The site on this SprT-like domain-containing protein from Cyanophyceae posed a mixed chemical problem. Its largely helical surface placed aromatic and aliphatic side chains among arginines, lysines and histidines, so a binder had to cover hydrophobic patches while accommodating the polar groups beside them.

Target sequence: MNRLLGDINTRIPSLQPFTKKIKYDPAKFNPSPKDPRKRNWRGYVTGWPIHGEPPLKCWISDRAFSNTNVLNRTVRHEIWHLIQRHHPAIYGPSGSLREFDAHLRDLENRHGFRLNPAEKFLSLKEMEKNWRATQTEPHWKKNLKSFQRSNFQKRYNTVLKQTCNELKDTEFRTHKDYSRICGPVVNTFPYM

Starting minibinder, 92 residues: MYSFILPFKGNPETFAKRLISSLKDKDDEDLKIIIKEIKYEGNRWYLKLEIEVDNEKHEIEIYINDDGTLSFSSDDEGIFMFMFDLVILIDE

Predicted complex (target, then binder):
């Protein structure tokens, strides 16, 4: 884990304030009377950067160490959740917004995280799914400011177009989910 | 108040130029960005911006220090998130 965090800090030093909060927690697999849902988690975030609250910490469990790809994805995902904890008014009420934002950030930083085509396609599908869910929620409609919504929309549109264009010359081009998600935004030549 | 101090890689002047270019690219009807001042103060680059969001104008100061750190603060959470995301993307 320390080698992975060091590699992230070298590629994207601006993430250092968040990567330094990531810790290993083997006790996550302890069958204690804590939250039963946490037994299956690869990582989790506790606390808040708010005076009087428990300190902000991130824990990576043994389940994340099944292989290097799983560990890499887990660490990235928890970095985004650490960032989101600084903005509870935006992210706290909406799990779909948090997951949308996490996959959006993975794709925005695709070069710093060296995503391969399969990882891009996975995140593309999750981003689009959670975007659709977010659009229907009262939190999105009523609680976010106009610029916050507009900024998410612009980021989504840019990343969607970029990612779809990067995948069009891969094995995913013929996948039905690619056609559904990317068809509207990719300049293709289906017939003359 | 929302603020950050973030490390960045590379030459401070190069990072400042990339940030300025990125801010110009992001200027839009719902995010109006005017770069009012750019100067080197002996140990840091100083940028002064006017950013208008939600029909409110905000004067914003950015410091890009020779020690490889960038500092920024804002009372608008949308501007803070925008700047944070932009710095992460530039630092990629």
């Amino acid at each position: 884990m320390n080698r992975l965090l060091g590699d992230i800090n070298t590629r994207i030093p601006s993430l250092q304030p968040f990567t330094k909060k990531i810790k290993y927690d083997p006790a996550k697999f302890n069958p204690s009377p804590k939250d039963p849902r946490k037994r299956n988690w690869r990582g989790y975030v506790t606390g808040w950067p708010i005076h009087g609250e428990p300190p902000l910490k991130c824990w990576i469990s043994d389940r994340a160490f099944s292989n290097t790809n799983v560990l890499n994805r887990t660490v990235r995902h928890e970095i985004w959740h650490l960032i989101q904890r600084h903005h509870p008014a935006i992210y706290g009420p909406s799990g779909s917004l948090r997951e949308f934002d996490a996959h959006l950030r993975d794709l925005e930083n695709r070069h710093g995280f060296r995503l391969n085509p399969a990882e891009k396609f996975l995140s593309l599908k999750e981003m689009e799914k959670n975007w659709r869910a977010t659009q229907t929620e009262p939190h999105w409609k009523k609680n976010l400011k106009s610029f916050q919504r507009s900024n998410f929309q612009k980021r989504y549109n840019t990343v969607l177009k970029q990612t779809c264009n990067e995948l069009k010359d891969t094995e995913f081009r013929t996948h039905k989910d690619y056609s559904r998600i990317c068809g509207p935004v990719v300049n293709t030549f289906p017939y003359m | 108040m929302y603020s950050f101090i973030l490390p960045f890689k590379g030459n401070p002047e190069t990072f400042a130029k990339r940030l300025i270019s990125s801010l110009k690219d992001k200027d839009d009807e719902d995010l109006k960005i005017i770069i009012k001042e750019i100067k080197y103060e002996g140990n840091r680059w100083y940028l002064k911006l006017e950013i208008e969001v939600d029909n409110e104008k905000h004067e914003i100061e950015i410091y890009i220090n020779d020690d490889g750190t960038l500092s920024f603060s804002s009372d608008d959470e949308g501007i803070f998130m925008f700047m944070f995301d932009l710095v992460i993307l530039i630092d990629e």

All structures and outcomes were computed rather than measured, with each effect inferred by comparing predicted interfaces. Substitutions were made in the binder, always on the current lead, meaning the best design up to that round.

## Round 1: D85Q

For the binder carrying D85Q, predicted association was strongly disfavored relative to the starting design. Binder D85, in helix 2, had formed salt bridges with target R105 and R155, whereas the glutamine variant could not be placed reliably on the target. A longer, neutral amide was probably a poor replacement for a compact carboxylate beside these arginines.

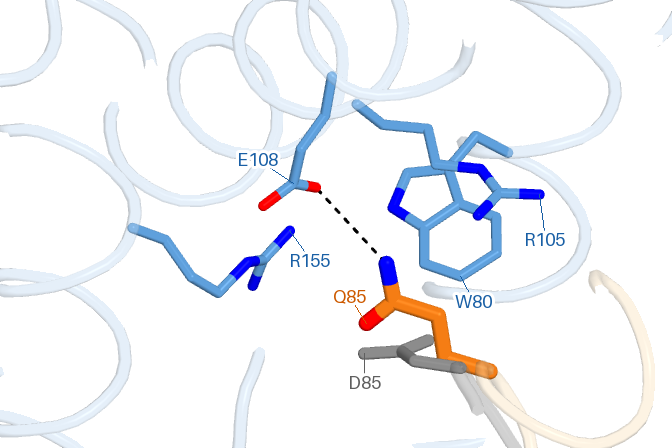
D85Q is shown with the old side chain in gray, the new one in orange, and target W80, R105, E108 and R155 in blue. Each close-up shows one of several predicted models, with close polar atoms joined by dashes; a bond that most other predictions lack is treated as absent in the text.

## Round 2: D54E and E92D

D54E with E92D amounted to a large loss in predicted binding. At binder loop position 54, packing and hydrogen bonding shifted from target F147 to S146, and binder F82 also lost contact with target F147. At the binder's C-terminus, D92 kept the hydrogen bond to the backbone of target G112 but lost that to H111. Charge was conserved, which implicated side-chain length, although the effects of the two substitutions could not be separated.

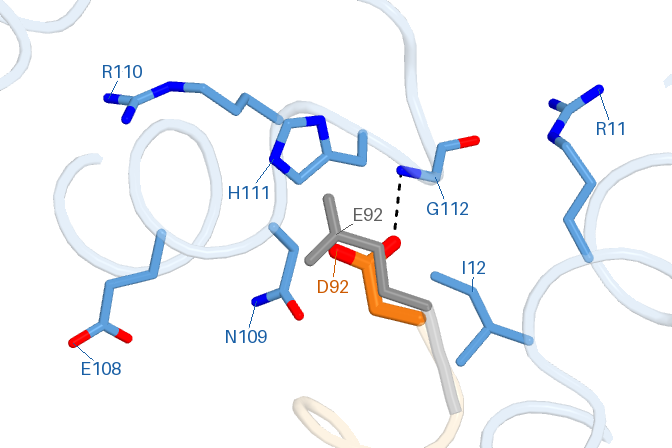
E92D is shown with target I12, N109, H111 and G112.

## Round 3: E77H and L89A

The E77H and L89A variant was predicted to bind much more loosely than the current lead. In binder helix 2, E77 had hydrogen-bonded to target H87 and rested against H87 and I90; the histidine lay against target A89 and I90 without that bond. Binder L89 had grazed target E108 and N109, while the alanine met target R110. Losing the hydrogen bond may have contributed, but this round isolated neither substitution.

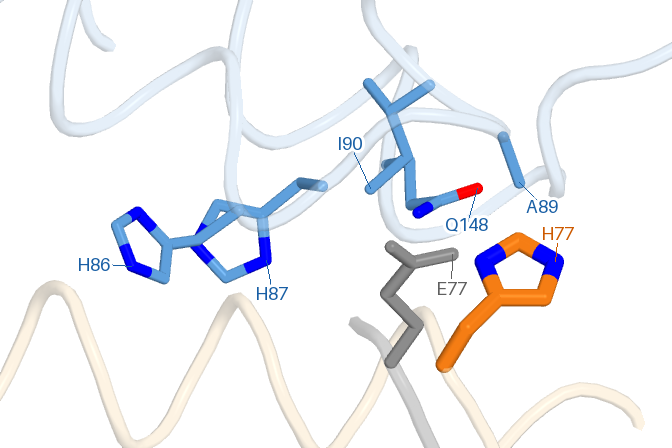
E77H is shown with target H86, H87, A89, I90 and Q148.

## Round 4: E92Y

Predicted affinity after E92Y was reduced. The tyrosine still lay against target H111 and G112, but lacked the glutamate's hydrogen bonds to their backbone and its contact with target N109. Binder I88 also lost contact with target S14. Aromatic packing apparently did not compensate for polar contacts at the end of the binder.

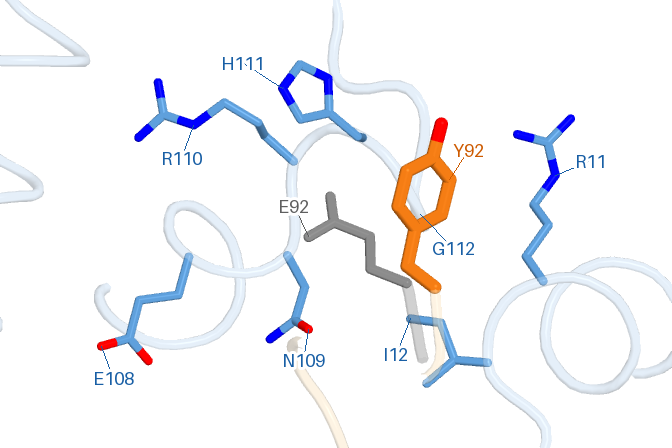
E92Y is shown beside target residues E108 to G112.

## Round 5: Y2I

Applied to this binder, Y2I was predicted to be highly detrimental to binding. Binder Y2, in strand 1, had only brushed target H87, yet the variant had no dependable binding mode. So slight a contact did not explain the result; the tyrosine may have supported the binder's own fold.

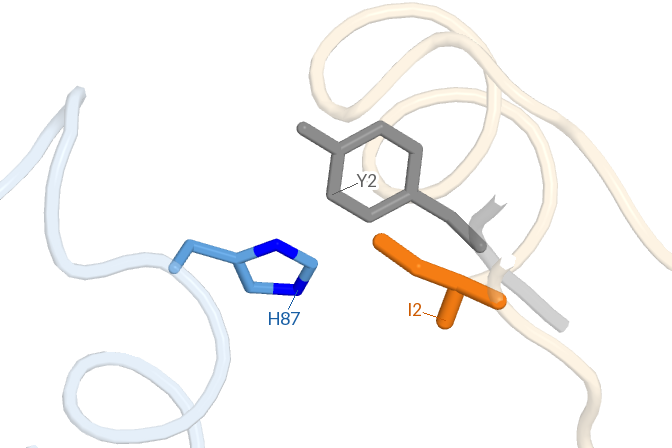
Y2I is shown with target H87.

## Round 6: D85E

Judged against the current lead, the D85E variant's modelled hold on the target was far looser. The aspartate had paired with target R105 and R155, but glutamate gave no well-defined complex despite carrying the same charge. Together with D85Q, this suggested that the arginines left little room for an extra methylene group at binder position 85.

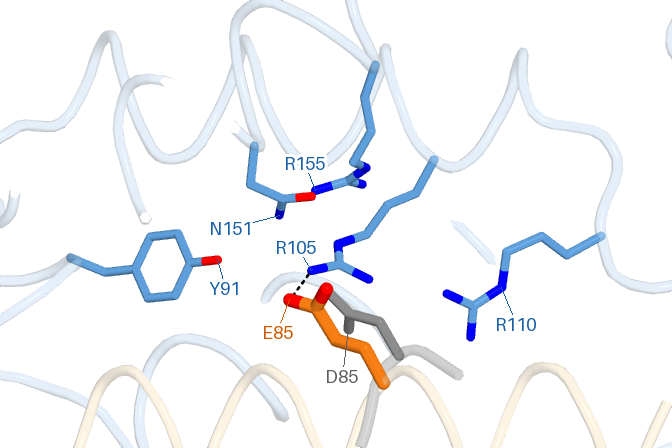
D85E is shown with target Y91, R105, R110, N151 and R155.

## Round 7: F8L

With F8L, computed association was heavily disfavored relative to the current lead. Both side chains at this binder loop position made only marginal contact with target P13 and S14. Nearby, however, binder P7 lost its contact with target P17, and binder K9 its hydrogen bond to the backbone of target R11. The salt bridge from binder D30 to target K154 also disappeared. The phenylalanine may therefore have acted indirectly, by positioning other binder residues.

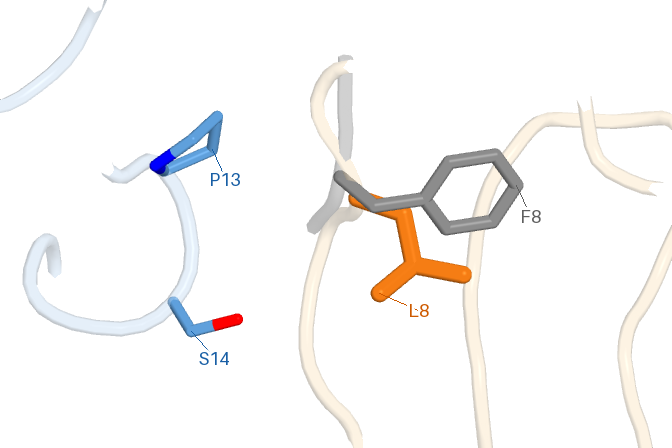
F8L is shown with target P13 and S14.

## Round 8: L89A

L89A alone counted as a major setback for predicted binding. The leucine in binder helix 2 had skimmed target E108 and N109, and the alanine made no persistent contact. Hydrogen bonds were lost elsewhere, from the backbone of binder P7 to target S14 and from binder E77 to target H87. The leucine's bulk possibly helped seat the helix, and its removal was damaging even without E77H.

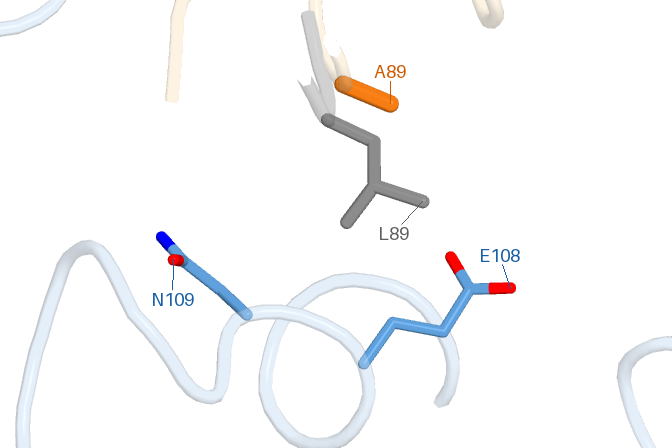
L89A is shown with target E108 and N109.

## Round 9: D30P

D30P was flagged by the prediction as probably binding far more loosely than the current lead. Binder loop residue D30 had formed a hydrogen bond with target S150 and a salt bridge with target K154; with proline, the binder's placement became uncertain. Proline's side chain can supply neither interaction, and its ring may also have distorted the loop.

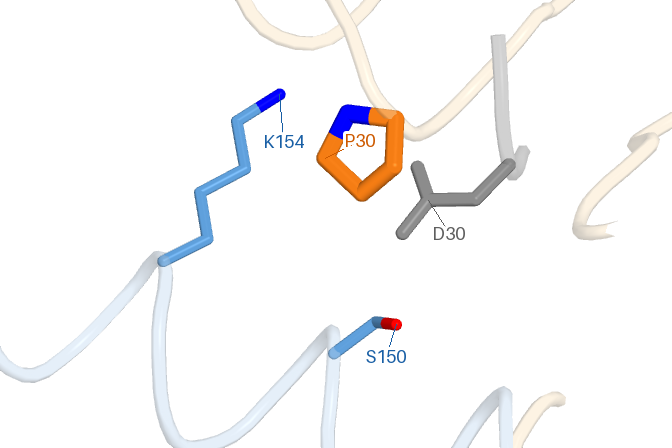
D30P is shown with target S150 and K154.

## Round 10: E92L

Computed affinity after E92L was sharply reduced. The glutamate had contacted target N109 and hydrogen-bonded to the backbone of target H111 and G112, whereas leucine yielded no trustworthy complex. As with tyrosine, the likely cost was the loss of a flexible polar group able to reach the target backbone.

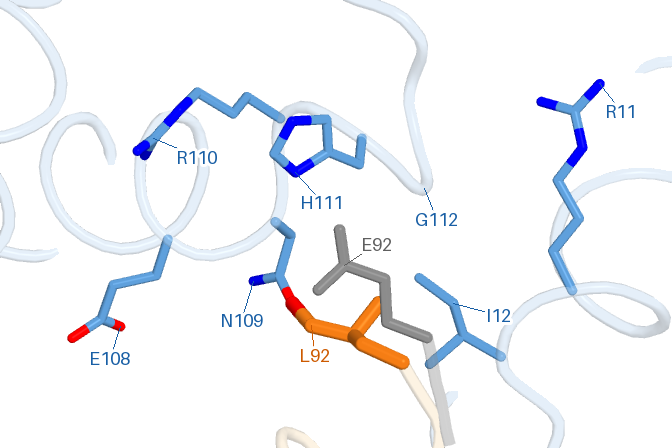
E92L is shown beside target residues E108 to G112.

## Round 11: K9Y and D85E

Applied together, K9Y and D85E were predicted to be severely detrimental to binding. Binder K9 had lain against target P13 and hydrogen-bonded to the backbone of target R11, while binder D85 had bridged target R105 and R155. The variant found no reliable orientation. Because D85E alone had done the same, the effect of K9Y remained unknown.

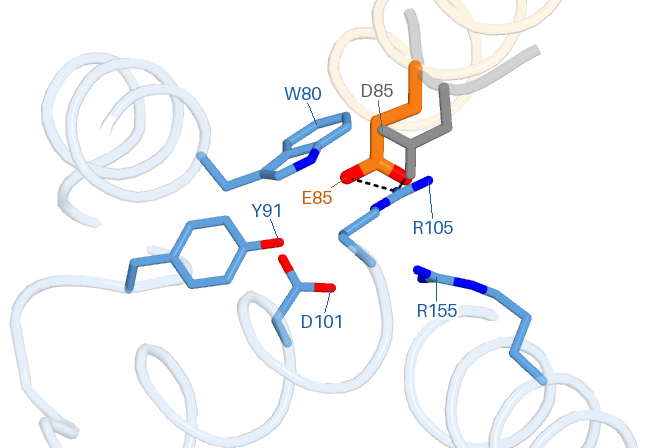
D85E is shown with target W80, Y91, D101, R105 and R155.

## Round 12: M81L

Compared with the current lead, the M81L variant had a firmer predicted hold on the target. In binder helix 2, the methionine had contacted target H87 and Y91, and the leucine retained only H87. Binder I88 also lost contact with target S14. These losses did not explain the gain, although the less flexible leucine may have been easier to settle against the histidine ring. M81L was carried forward, and this variant replaced the starting design as the current lead.

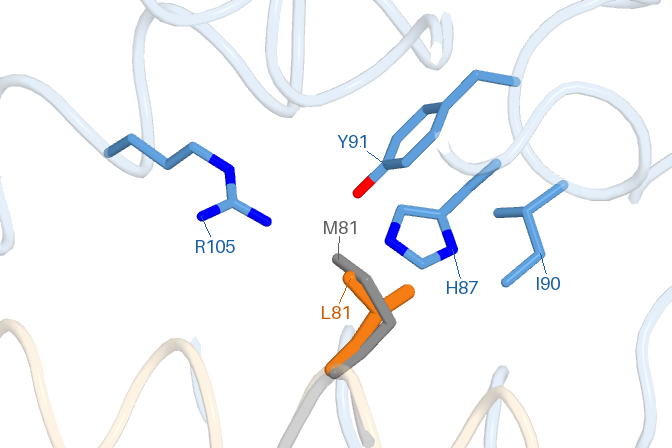
M81L is shown with target H87, I90, Y91 and R105.

## Round 13: P7F

For the binder carrying P7F, predicted association was strongly disfavored relative to the current lead. Binder P7, in strand 1, had nestled against target P13, S14 and P17. Phenylalanine preserved the backbone hydrogen bonding with target S14 but packed only against target P13. The compact proline ring seemed to match this surface better than a projecting aromatic group.

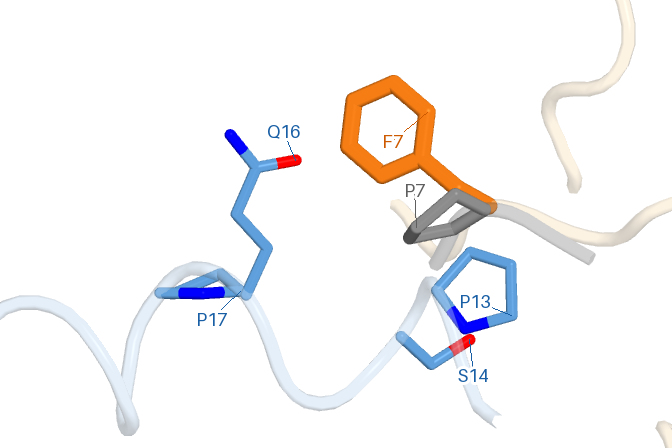
P7F is shown with target P13, S14, Q16 and P17.

## Round 14: L31I and D54E

L31I with D54E was a losing combination for predicted binding, by a wide margin. Binder L31, D54 and F82 had all packed against target F147, and none of these positions did so afterwards, although binder I79 gained that contact. Binder E54 hydrogen-bonded to the backbone of target S146 and F147 but leaned on S146. Disturbed packing around target F147 was a plausible cause, as in round 2, but neither substitution was tested alone.

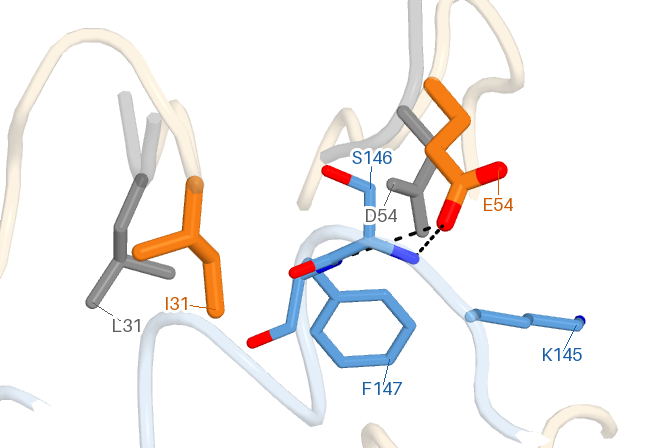
D54E and L31I are shown with target K145, S146 and F147.

## Round 15: I88Q

The I88Q variant was expected to bind much more weakly than the current lead. Binder I88, in helix 2, had rested on target L15, and with glutamine no convincing arrangement of the two proteins emerged. A polar amide was probably ill suited to this hydrophobic contact, where it would have to shed water for little return.

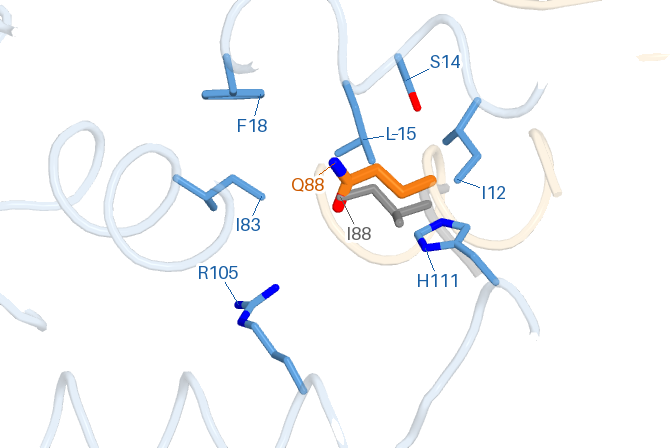
I88Q is shown with target I12, L15, F18 and I83.

## Round 16: D91E and E92Q

Predicted affinity after D91E and E92Q was improved. Binder E91, at the end of helix 2, retained the contact with target P13 and the hydrogen bonds to target S14, though it no longer packed against the serine. Binder Q92 kept the hydrogen bond to the backbone of target G112, lost that to H111, and gained bonds to target N109 and the backbone of target E108. An amide can donate as well as accept hydrogen bonds at the same reach as glutamate, which may have helped, but neither substitution could be credited alone. Both joined M81L in the current lead.

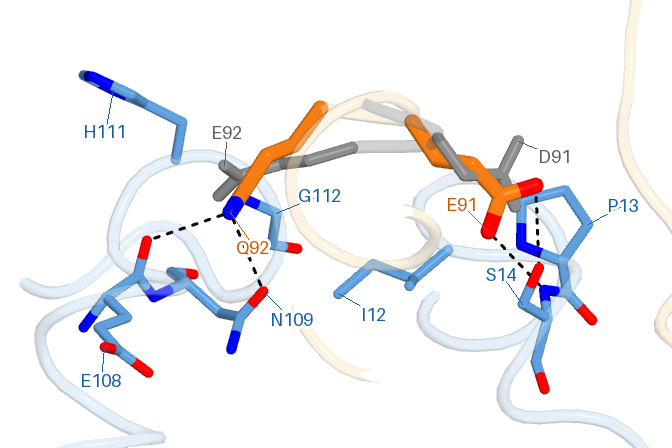
D91E and E92Q are shown with target P13, S14, E108, N109, H111 and G112.

## Round 17: F8E and L81F

Introduced together, F8E and L81F were predicted to be very harmful to binding. Binder F8 had been in glancing contact with target P13, and binder L81 had rested against target H87; the variant could not be positioned with confidence. A charge may have unsettled the binder loop, or the larger ring may have crowded target H87, but these possibilities were not separated.

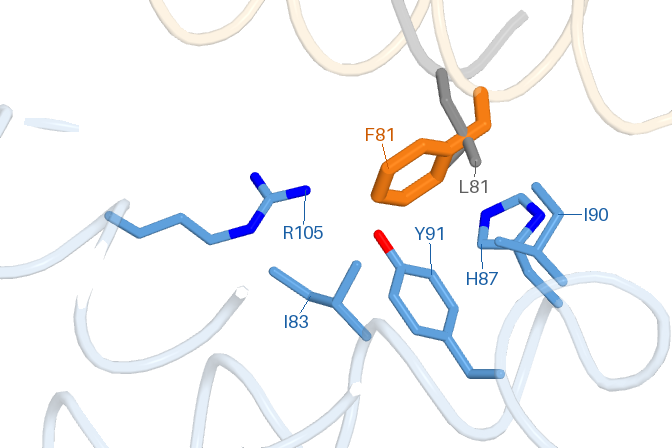
L81F is shown with target I83, H87, I90, Y91 and R105.

## Round 18: G78A

Judged against the current lead, the G78A variant's computed hold was much looser. The glycine in binder helix 2 had scarcely reached target F147 and Q148, whereas the alanine pressed against them. Farther away, binder Q92 lost its hydrogen bond to target N109, and binder I88 regained contact with target S14. The added methyl group may have shifted the helix where it approached the target closely.

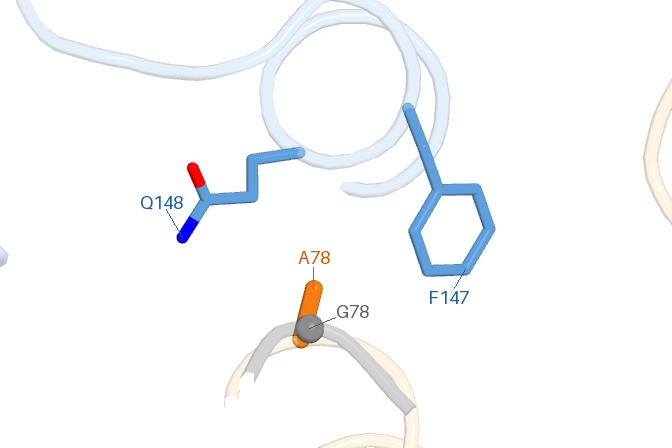
G78A is shown with target F147 and Q148.

## Final design and preferences of the site

The best design overall came from round 16 and carried M81L, D91E and E92Q. It was predicted to bind better than the starting design, and its interface was modelled with confidence.

Final sequence: MYSFILPFKGNPETFAKRLISSLKDKDDEDLKIIIKEIKYEGNRWYLKLEIEVDNEKHEIEIYINDDGTLSFSSDDEGIFLFMFDLVILIEQ

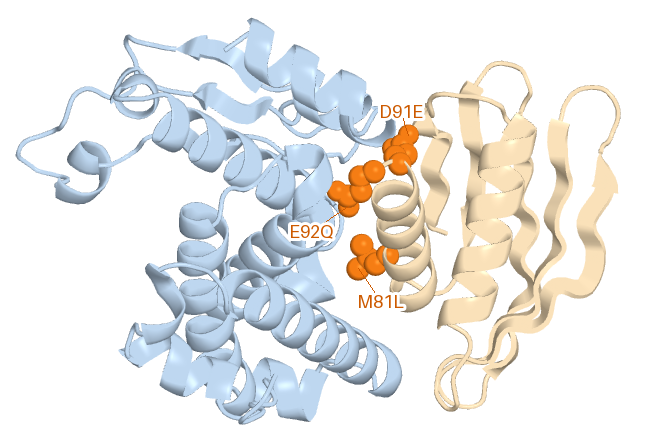
The final complex is shown with the target in pale blue, the binder in pale orange, and side chains that differ from the start as orange spheres.

The predictions favored an interface built around binder helix 2, with a short acidic D85 facing target R105 and R155 and a hydrophobic I88 against target I12 and L15. Leucine was preferred to methionine at binder position 81, beside target H87, which also hydrogen-bonded to binder E77. Binder F80 and F84 covered target H87, F18 and I83, but were never varied.

Around this helix, the favored design kept the compact binder P7 against target P13, S14 and P17, and acidic binder D28 and D30 beside target K154. Binder L31, V53, D54 and F82 surrounded target F147. At the C-terminus, the predictions preferred flexible hydrogen-bonding side chains, pairing binder E91 at target S14 with binder Q92 at target E108, N109 and G112.

The predictions disfavored longer side chains at binder position 85, a polar amide at 88, leucine or tyrosine at 92, proline at 30, and added bulk at 7 or 78. They also favored retaining binder Y2, F8 and L89, whose light contact with the target did not make them safe to replace.